Engineer: The starting design is an antibody Fv against the ribonuclease P protein component from Chloroflexota.

Target: MKKELRIRKPLDFSHVYTNGRSWVNGLLVLKALHVDNSHESRFGFTVARRTGNTVVRNTVKRRLRESVRHTLVKDGWDMIFVARQKAAVVSYQELRDAVQSILSKANLLTIDRQEKT

Starting design: VH: EVQLQESGPSLVKPSQTLSLTCSVTGDSVTDGGWSWIRKFPGNKLEYMGYIGFDGSTNYHPSLKSRISITRDTSKNQYYLQLNSVTTEDTATYYCASALGTVWGAGTTVTVSS VL: DIVLTQSPATLSVTPGDSVSLSCRASQSVDIDLHWYQQKSHESPRLLIKYLDERESGIPSRFSGSGSGTDFTLSINSVETEDFGMYFCQQSYSSPYTFGGGTKLEIK

The predicted pose of the binder on its target:
């Protein structure tokens, strides 16, 4: 498994929020900005404040990051995944399915190495 | 594949405690949220409450004084206890994932003398 | 408590008809509105979650729509296996609540 690259600079997060597109499903908000086809995609992960205490939010964030790491996505994008409040009551598999679904909705999945569905 | 199976008595006397077990297979009881939902005669559904993956619970306010949802990680089970039952608690009881993606087959409980 | 009112109570149709089932919430539930089917002697089955997300394995003839307080389950070209009870459910605010159901029956 290739380790995902992370968005690190606050300004880079701000650019995605300001200039990117948004997609929503029941568990997630995806915000994504096309940057440059020649660069690997980078990822940000946040959890809505009202999702739970610090332990719960960290658990949700870890599960969300792991779900994205197992997903083959297009290069050239900065992507921010925001877990919504209901993410705290679902199984890991349900969260993983929501990641697949929102990336499919955004047309950001690649099928080269995607597991057959 | 996650599967849920209810077990417990089909008949309970008024004023007693109704105790039901849900056996979870295909997932760990600590990796998700799990609920109890009941269907009354007349096809009314009631979401009784759930237990989250951290063990915290959320209960229907009308049941809060007499409901308990707990779990046993070693048996991979979670439980419903409903104290001081009356004939109005007669229903089919379902265990389900907290957001209803997987359901057990249901168990009918009659509260009668 | 958020009250969900489903209409009609009963809908009699011939296979092949297209139908719409209504669910109205007493206050906004945002997108946290879900649809279940329950056939005789079966447990409920999730069809549509979060307004319009079809659950895995649900035929494309089922779709959800609406906003805030007014929601519709649409079944395009009803099949014989579609007859049964349909319930809406909100997960916006505790306690989570169900509608009273719509019975879809053969004419």
């Amino acid at each position: 498994m290739k380790k995902e690259l992370r968005i690190r600079k606050p300004l880079d997060f701000s650019h995605v929020y300001t200039n990117g597109r948004s997609w929503v499903n029941g568990l997630l908000v995806l915000k994504a900005l096309h940057v440059d086809n020649s660069h690997e995609s980078r990822f940000g992960f946040t959890v809505a404040r009202r999702t739970g205490n610090t332990v719960v939010r960290n658990t949700v964030k870890r599960r969300l990051r792991e779900s994205v790491r197992h997903t083959l996505v297009k290069d050239g994008w900065d992507m921010i995944f925001v877990a919504r409040q209901k993410a705290a009551v679902v199984s890991y598999q349900e969260l993983r399915d929501a990641v697949q679904s929102i990336l499919s909705k955004a047309n950001l999945l690649t099928i080269d190495r995607q597991e057959k569905t | 594949e996650v599967q849920l199976q209810e077990s417990g008595p089909s008949l309970v006397k008024p004023s007693q405690t109704l105790s039901l077990t849900c056996s979870v297979t295909g997932d760990s009881v600590t990796d998700g949220g799990w609920s109890w939902i009941r269907k009354f005669p007349g096809n009314k559904l009631e979401y009784m409450g759930y237990i989250g993956f951290d063990g915290s619970t959320n209960y229907h306010p009308s049941l809060k004084s007499r409901i308990s949802i707990t779990r046993d990680t070693s048996k991979n089970q979670y439980y419903l206890q409903l104290n001081s039952v009356t004939t109005e608690d007669t229903a089919t009881y379902y265990c389900a994932s907290a957001l209803g993606t997987v359901w057990g087959a249901g168990t009918t409980v009659t509260v009668s003398s | 408590d958020i009250v969900l009112t489903q209409s009609p109570a009963t809908l009699s149709v011939t296979p092949g008809d297209s139908v719409s089932l209504s669910c109205r919430a007493s206050q906004s539930v945002d997108i946290d509105l879900h649809w279940y089917q329950q056939k005789s002697h079966e447990s409920p089955r999730l069809l549509i979650k979060y307004l319009d997300e079809r659950e895995s394995g649900i035929p494309s003839r089922f779709s959800g729509s609406g906003s805030g307080t007014d929601f519709t389950l649409s079944i395009n070209s009803v099949e014989t296996e579609d007859f049964g009870m349909y319930f809406c459910q909100q997960s916006y605010s505790s306690p989570y609540t169900f509608g009273g159901g719509t019975k879809l029956e053969i004419k």

How does it sit?

Analyst: Every structure and outcome here is computed, not measured. Numbering runs sequentially along each chain. The heavy chain covers target V56, T59, V60 and the stretch from K86 to V90, with hydrogen bonds to R63, V89 and E94. The light chain meets target N25, G26, R84 and K86. This design is our first reference.

Engineer: The first candidate is heavy F53G with light D30S. F53 rests on target T59, V60 and A88, and D30 forms a salt bridge with target R84. Is it predicted to bind more strongly?

Analyst: No, it appears to bind far more weakly, with no reliable pose. Removing a hydrophobic ring and a charge pair together may leave too little to hold it.

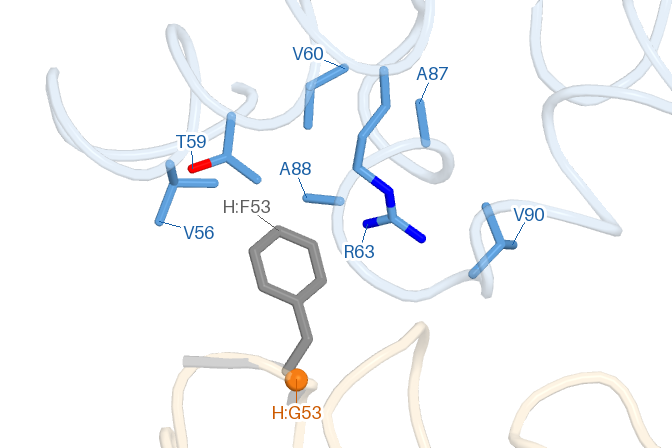
Heavy F53G overlaid on the reference pose near target T59, V60 and A88, with old side chains gray, new ones orange and target residues blue. These views use one predicted model apiece and draw its polar contacts as dashes; the description keeps to bonds found in a majority of the models.

Engineer: In heavy G32E/F53N, G32 grazes target V89, V90 and S91, while F53 covers T59, V60 and A88. Could this cost the binder some grip?

Analyst: Yes, the predicted grip loosens drastically, and the placement is uncertain. Glutamate may repel nearby target E94, and asparagine probably suits the greasy patch poorly.

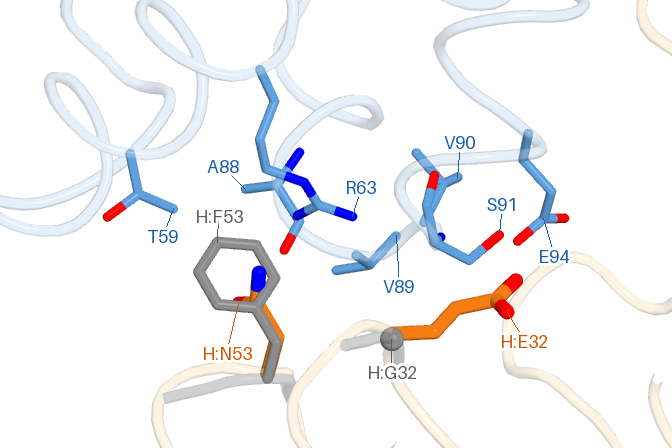
Heavy G32E/F53N overlaid on the reference pose near target T59, A88 and E94.

Engineer: Next is heavy G33N/D54Y. G33 hydrogen-bonds backbone to backbone with target V89, and D54 lies against target V56. The predicted binding consequence?

Analyst: Decline, and a large one. No dependable pose emerges. Asparagine may crowd that close backbone pairing, though the tyrosine could also be responsible.

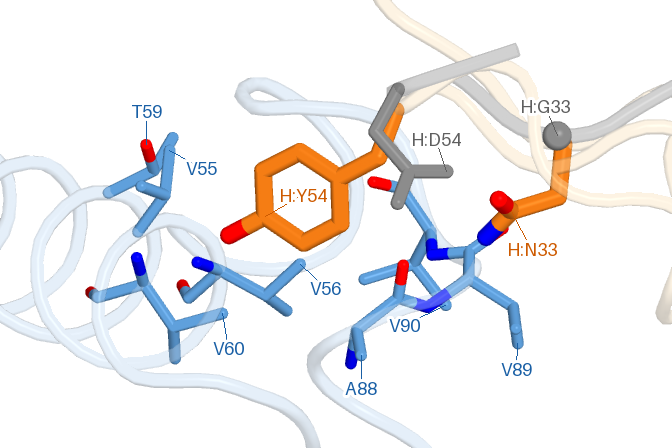
Heavy G33N/D54Y overlaid on the reference pose near target V56 and V89.

Engineer: Take heavy G33W with light Y50Q. G33 pairs with target V89, and Y50 leans on target G26. Is that positive, negative or null for predicted affinity?

Analyst: Strongly negative, most likely, with no settled pose. Tryptophan probably cannot fit where the backbones approach so closely, and the light chain gives up a ring too.

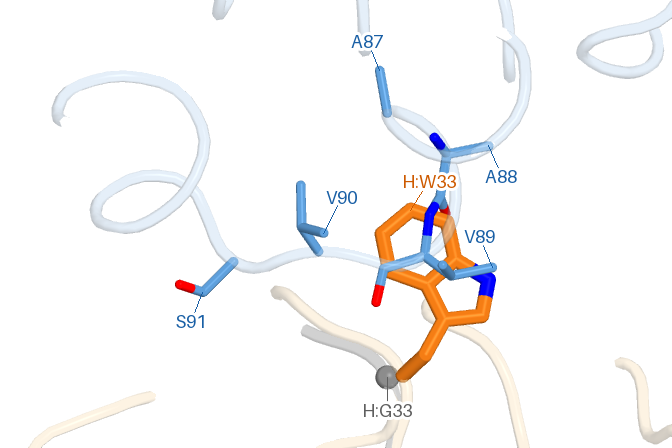
Heavy G33W overlaid on the reference pose near target A88, V89 and V90.

Engineer: Heavy G32K/G33A replaces the glycine grazing target V89 to S91 and the one bonded to V89. Is stronger binding predicted?

Analyst: Yes, it appears to bind more strongly, and it becomes the reference. K32 lies along target V90 and S91 and forms a salt bridge with E94. A33 keeps the backbone bond and adds side-chain contact with V89. Light D32 gains a bridge to target R84, while heavy T101 loses E94 and heavy L99 loses V90. A complementary charge and a snug methyl group plausibly both help.

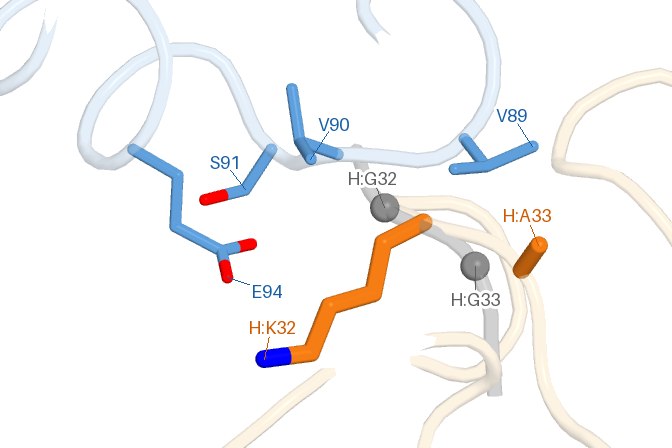
Heavy G32K/G33A with target V89, V90, S91 and E94.

Engineer: Now light Y50S/S91K. Y50 here contacts target G26 and K86, and the backbone of S91 hydrogen-bonds to K86. Could the grip suffer?

Analyst: Yes, the modelled grip loosens. S50 only brushes G26, K91 touches K86 without the hydrogen bond, and light Y96 loses its packing there. Lysine beside lysine is probably unfavorable, despite added heavy-chain contact with target V89 and V90.

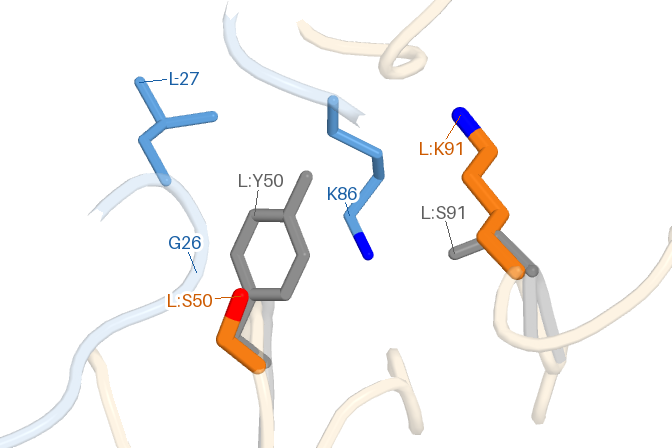
Light Y50S/S91K with target G26, L27 and K86.

Engineer: In light E53Q/S91G, E53 bonds to the backbone of target G26, and S91 to target K86. A verdict on the predicted effect?

Analyst: Decline. G91 keeps the backbone bond, but Q53 merely skims target N25 and G26, and light D32 switches its salt bridge from R84 to K86. Losing the G26 bond or the negative charge may explain it.

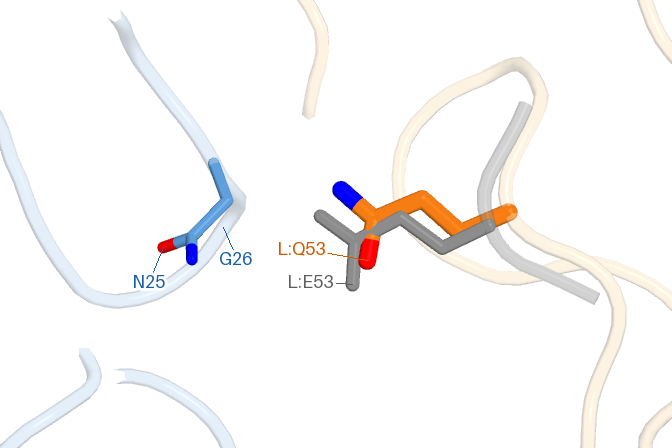
Light E53Q with target N25 and G26.

Engineer: Consider heavy K32Y with light D32A. The lysine bridges to target E94 and lies along V90 and S91, and the aspartate bridges to target R84. How does it rate for predicted affinity?

Analyst: Very negative, most likely, and the pose is unresolved. Each chain gives up a charge partner, which probably matters, but their shares cannot be separated.

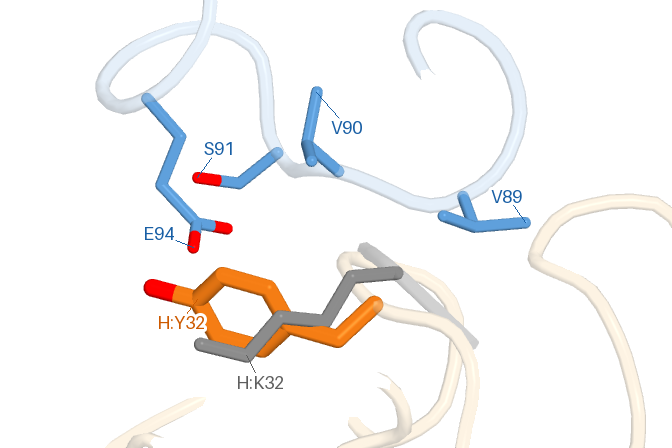
Heavy K32Y overlaid on the reference pose near target V90, S91 and E94.

Engineer: Next comes heavy F53Y/D54N with light I31D/Y50R. On the target, F53 contacts T59 and A88, D54 grazes N53 and V56, I31 touches R84, and Y50 meets G26 and K86. Is it predicted to bind more strongly?

Analyst: No, it appears much weaker, without a trustworthy pose. Arginine near target K86 is a plausible problem, but so many simultaneous mutations obscure the cause.

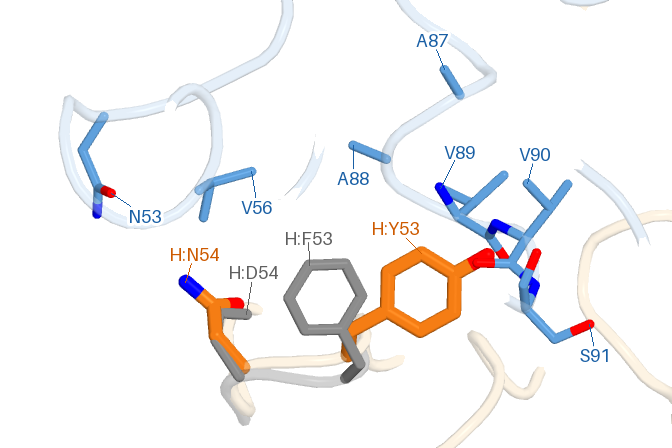
Heavy F53Y/D54N overlaid on the reference pose near target N53, V56 and A88.

Engineer: Light D30Q/Y96Q changes the aspartate paired with target R84 and a tyrosine that touches and hydrogen-bonds to target K86. Could that cost grip?

Analyst: Yes, the computed grip slackens. Q30 finds no lasting contact, Q96 hardly reaches K86, and light S91 loses its bond to that lysine. The heavy chain gains contact with target V89 and V90, apparently too little to compensate.

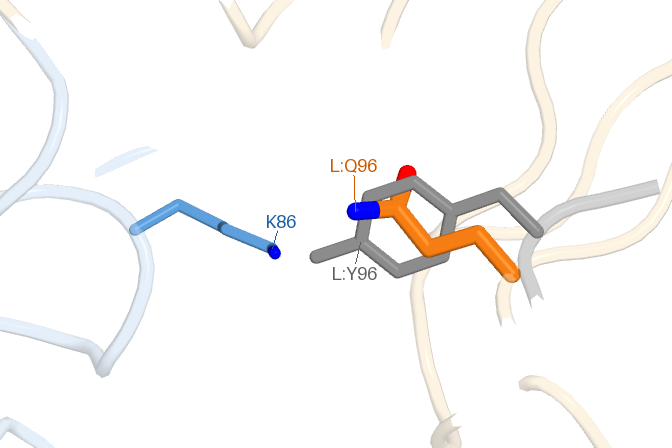
Light Y96Q with target K86.

Engineer: What about heavy Y50F/L99Y? Y50 sits against target V89, and L99 against K86 and V89. The predicted consequence?

Analyst: Decline, a steep one, with no credible pose. Tyrosine may be too bulky for the leucine's place, although the hydroxyl removed from heavy 50 could matter too.

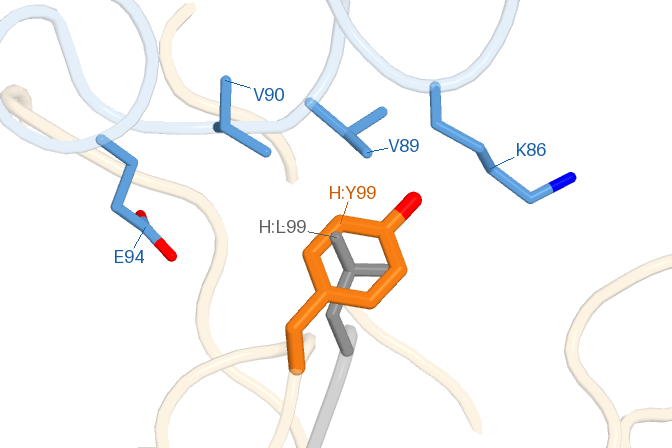
Heavy L99Y with target K86, V89, V90 and E94.

Engineer: Take heavy D31N with light S91D. D31 now only skims target R63, V90 and S91, while light S91 bonds through its backbone to target K86. Positive, negative or null?

Analyst: Positive for predicted affinity, most likely, so this is the new reference. N31 remains peripheral, D91 lies against K86, and heavy L99 regains target V90. A negative charge beside K86 is a reasonable explanation, though no salt bridge shows from D91 and neither mutation appears alone.

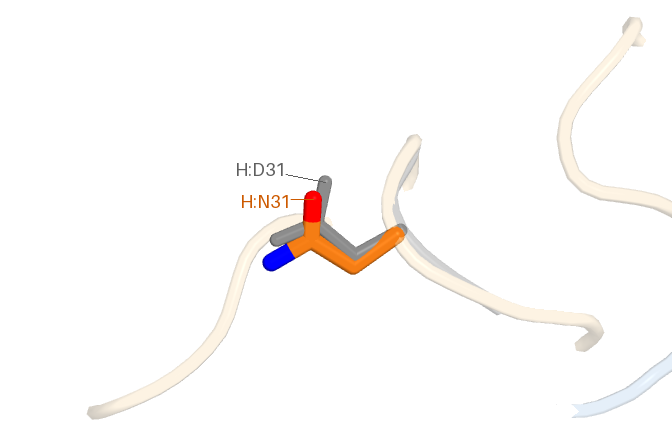
Heavy D31N, with no target residue near enough to draw.

Engineer: In light Y92E/S94K, Y92 brushes target R50 and S94 has no stable contact. Is stronger binding predicted?

Analyst: No, it appears comparable, and the reference stays. E92 forms a salt bridge with R50, while K94 makes no steady contact. A charge pair at the rim may be worth little, or the lysine may offset it.

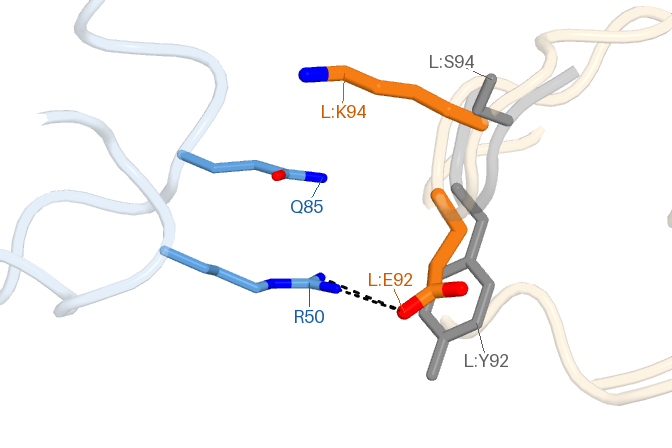
Light Y92E/S94K with target R50 and Q85.

Engineer: Light D32Q/Y50R replaces the aspartate bridging to target R84 and the tyrosine on target G26. Could the grip weaken?

Analyst: Yes, the predicted grip loosens severely, leaving no convincing pose. Removing an acid and adding a base probably works against target R84 and K86, both positively charged.

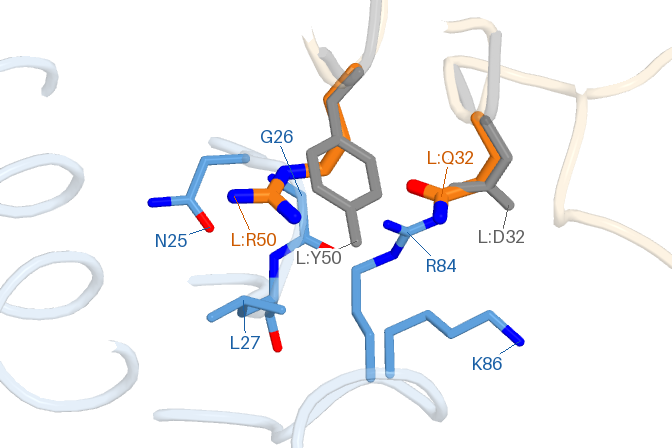
Light D32Q/Y50R overlaid on the reference pose near target G26, R84 and K86.

Engineer: In light D91E/Y96L, D91 lies against target K86 and Y96 hydrogen-bonds to it. A verdict on the predicted result?

Analyst: Decline, by a wide margin. E91 does form a salt bridge with K86, but L96 makes no lasting contact and heavy L99 loses its contact with that lysine. The fit around K86 seems to count for more than the added bridge.

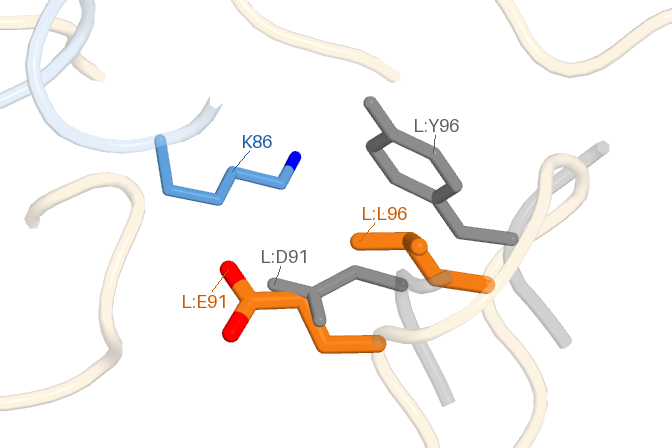
Light D91E/Y96L with target K86.

Engineer: Now heavy A33D with light D91E. A33 touches target V89 and bonds to its backbone, and D91 contacts target K86. How does it rate for predicted affinity?

Analyst: Heavily negative, most likely, with no clear placement. Aspartate probably fits badly against valine. Both candidates carrying E91 fare poorly, so its extra length may also hurt.

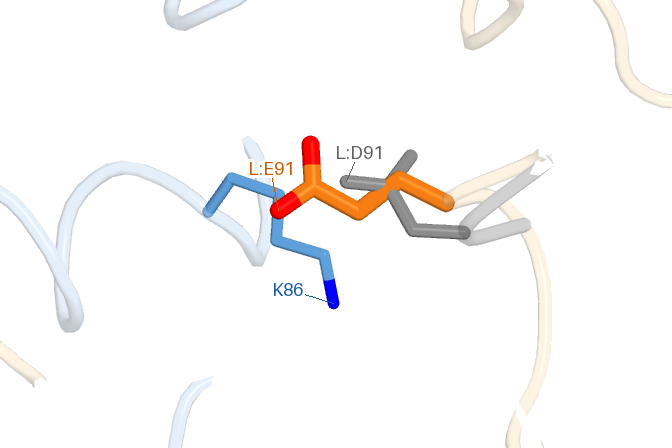
Light D91E overlaid on the reference pose beside target K86.

Engineer: Next is heavy N31D/K32G/A33G with light L51A. On the target, N31 skims R63, V90 and S91, K32 holds V90, S91 and E94, and A33 holds V89. L51 has no steady contact. Is it predicted to bind more strongly?

Analyst: No, it appears far weaker, and no firm pose results. The heavy loop returns to its starting sequence, presumably forfeiting the E94 bridge and the methyl against V89. An indirect effect of L51A remains possible.

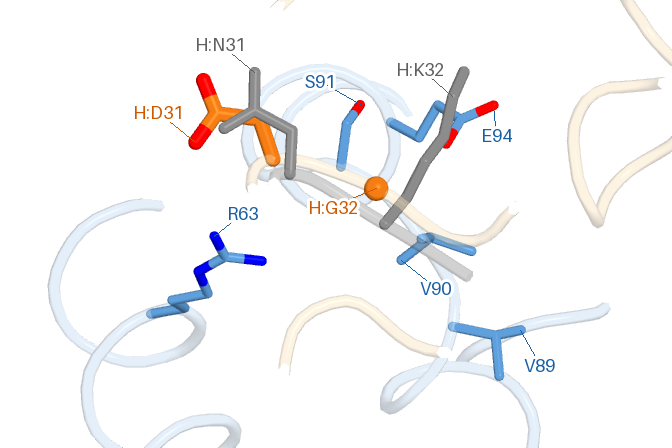
Heavy N31D/K32G with target R63, V89, V90, S91 and E94.

Engineer: Consider heavy F53Y/T57A with light D30W/Y50D. F53 contacts target T59 and A88, T57 has no stable contact, D30 bridges to target R84, and Y50 leans on target G26. Could this cost grip?

Analyst: No, the predicted grip tightens, and this becomes the reference. Y53 keeps T59 and A88, and A57 stays uninvolved. W30 lies against target V24 and R84, while D50 keeps G26 and bridges to K86. Light D32 also bridges to K86, light E53 trades its G26 bond for a bridge to target K105, and heavy A98 reaches V89. Light I31 loses R84, and light Y96 loses its K86 bond. Acids gathering around K86 and a broad ring against R84 plausibly outweigh the losses, but no single mutation can take the credit.

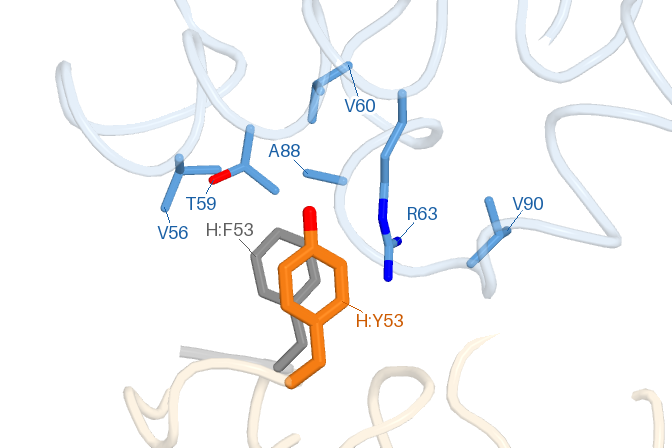
Heavy F53Y with target T59, V60 and A88.

Engineer: Which design is best overall?

Analyst: That last one, which has a confidently modelled interface and is predicted to bind far better than the start. It carries heavy D31N/K32 in its first loop as described, or in full, heavy D31N/G32K/G33A/F53Y/T57A and light D30W/Y50D/S91D.

Final design: VH: EVQLQESGPSLVKPSQTLSLTCSVTGDSVTNKAWSWIRKFPGNKLEYMGYIGYDGSANYHPSLKSRISITRDTSKNQYYLQLNSVTTEDTATYYCASALGTVWGAGTTVTVSS VL: DIVLTQSPATLSVTPGDSVSLSCRASQSVWIDLHWYQQKSHESPRLLIKDLDERESGIPSRFSGSGSGTDFTLSINSVETEDFGMYFCQQDYSSPYTFGGGTKLEIK

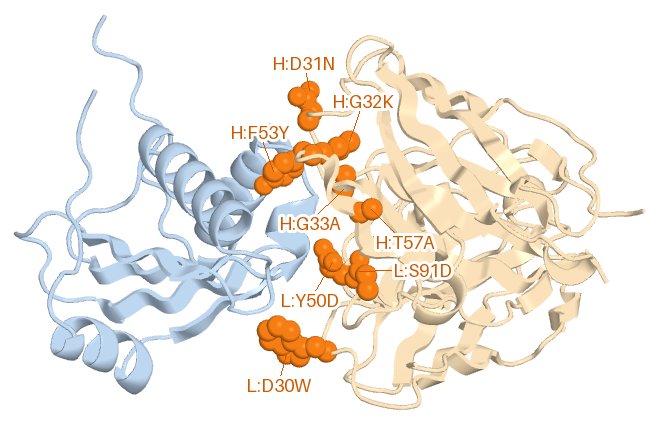
The final complex, with the target pale blue, the binder pale orange and side chains that differ from the start as orange spheres.

Engineer: So what does this target want from a binder?

Analyst: The predictions favor a close hydrophobic fit around target V89, supplied by alanine at heavy 33 with its backbone bond, and by heavy Y50, A98 and L99. They favor lysine at heavy 32 for target E94, and an aromatic ring at heavy 53 over T59 and A88. On the light chain they favor aspartates at 32, 50 and 91 around target R84 and K86, glutamate at 53 toward K105, and retaining Y96. Light 30 can trade its acid for tryptophan against V24 and R84.

They disfavor large or charged residues at heavy 33, small ones at heavy 53, positive charges at light 50 or 91, and neutralizing light 32. An added salt bridge does not guarantee a gain. Since every candidate combines mutations, these preferences remain inferences.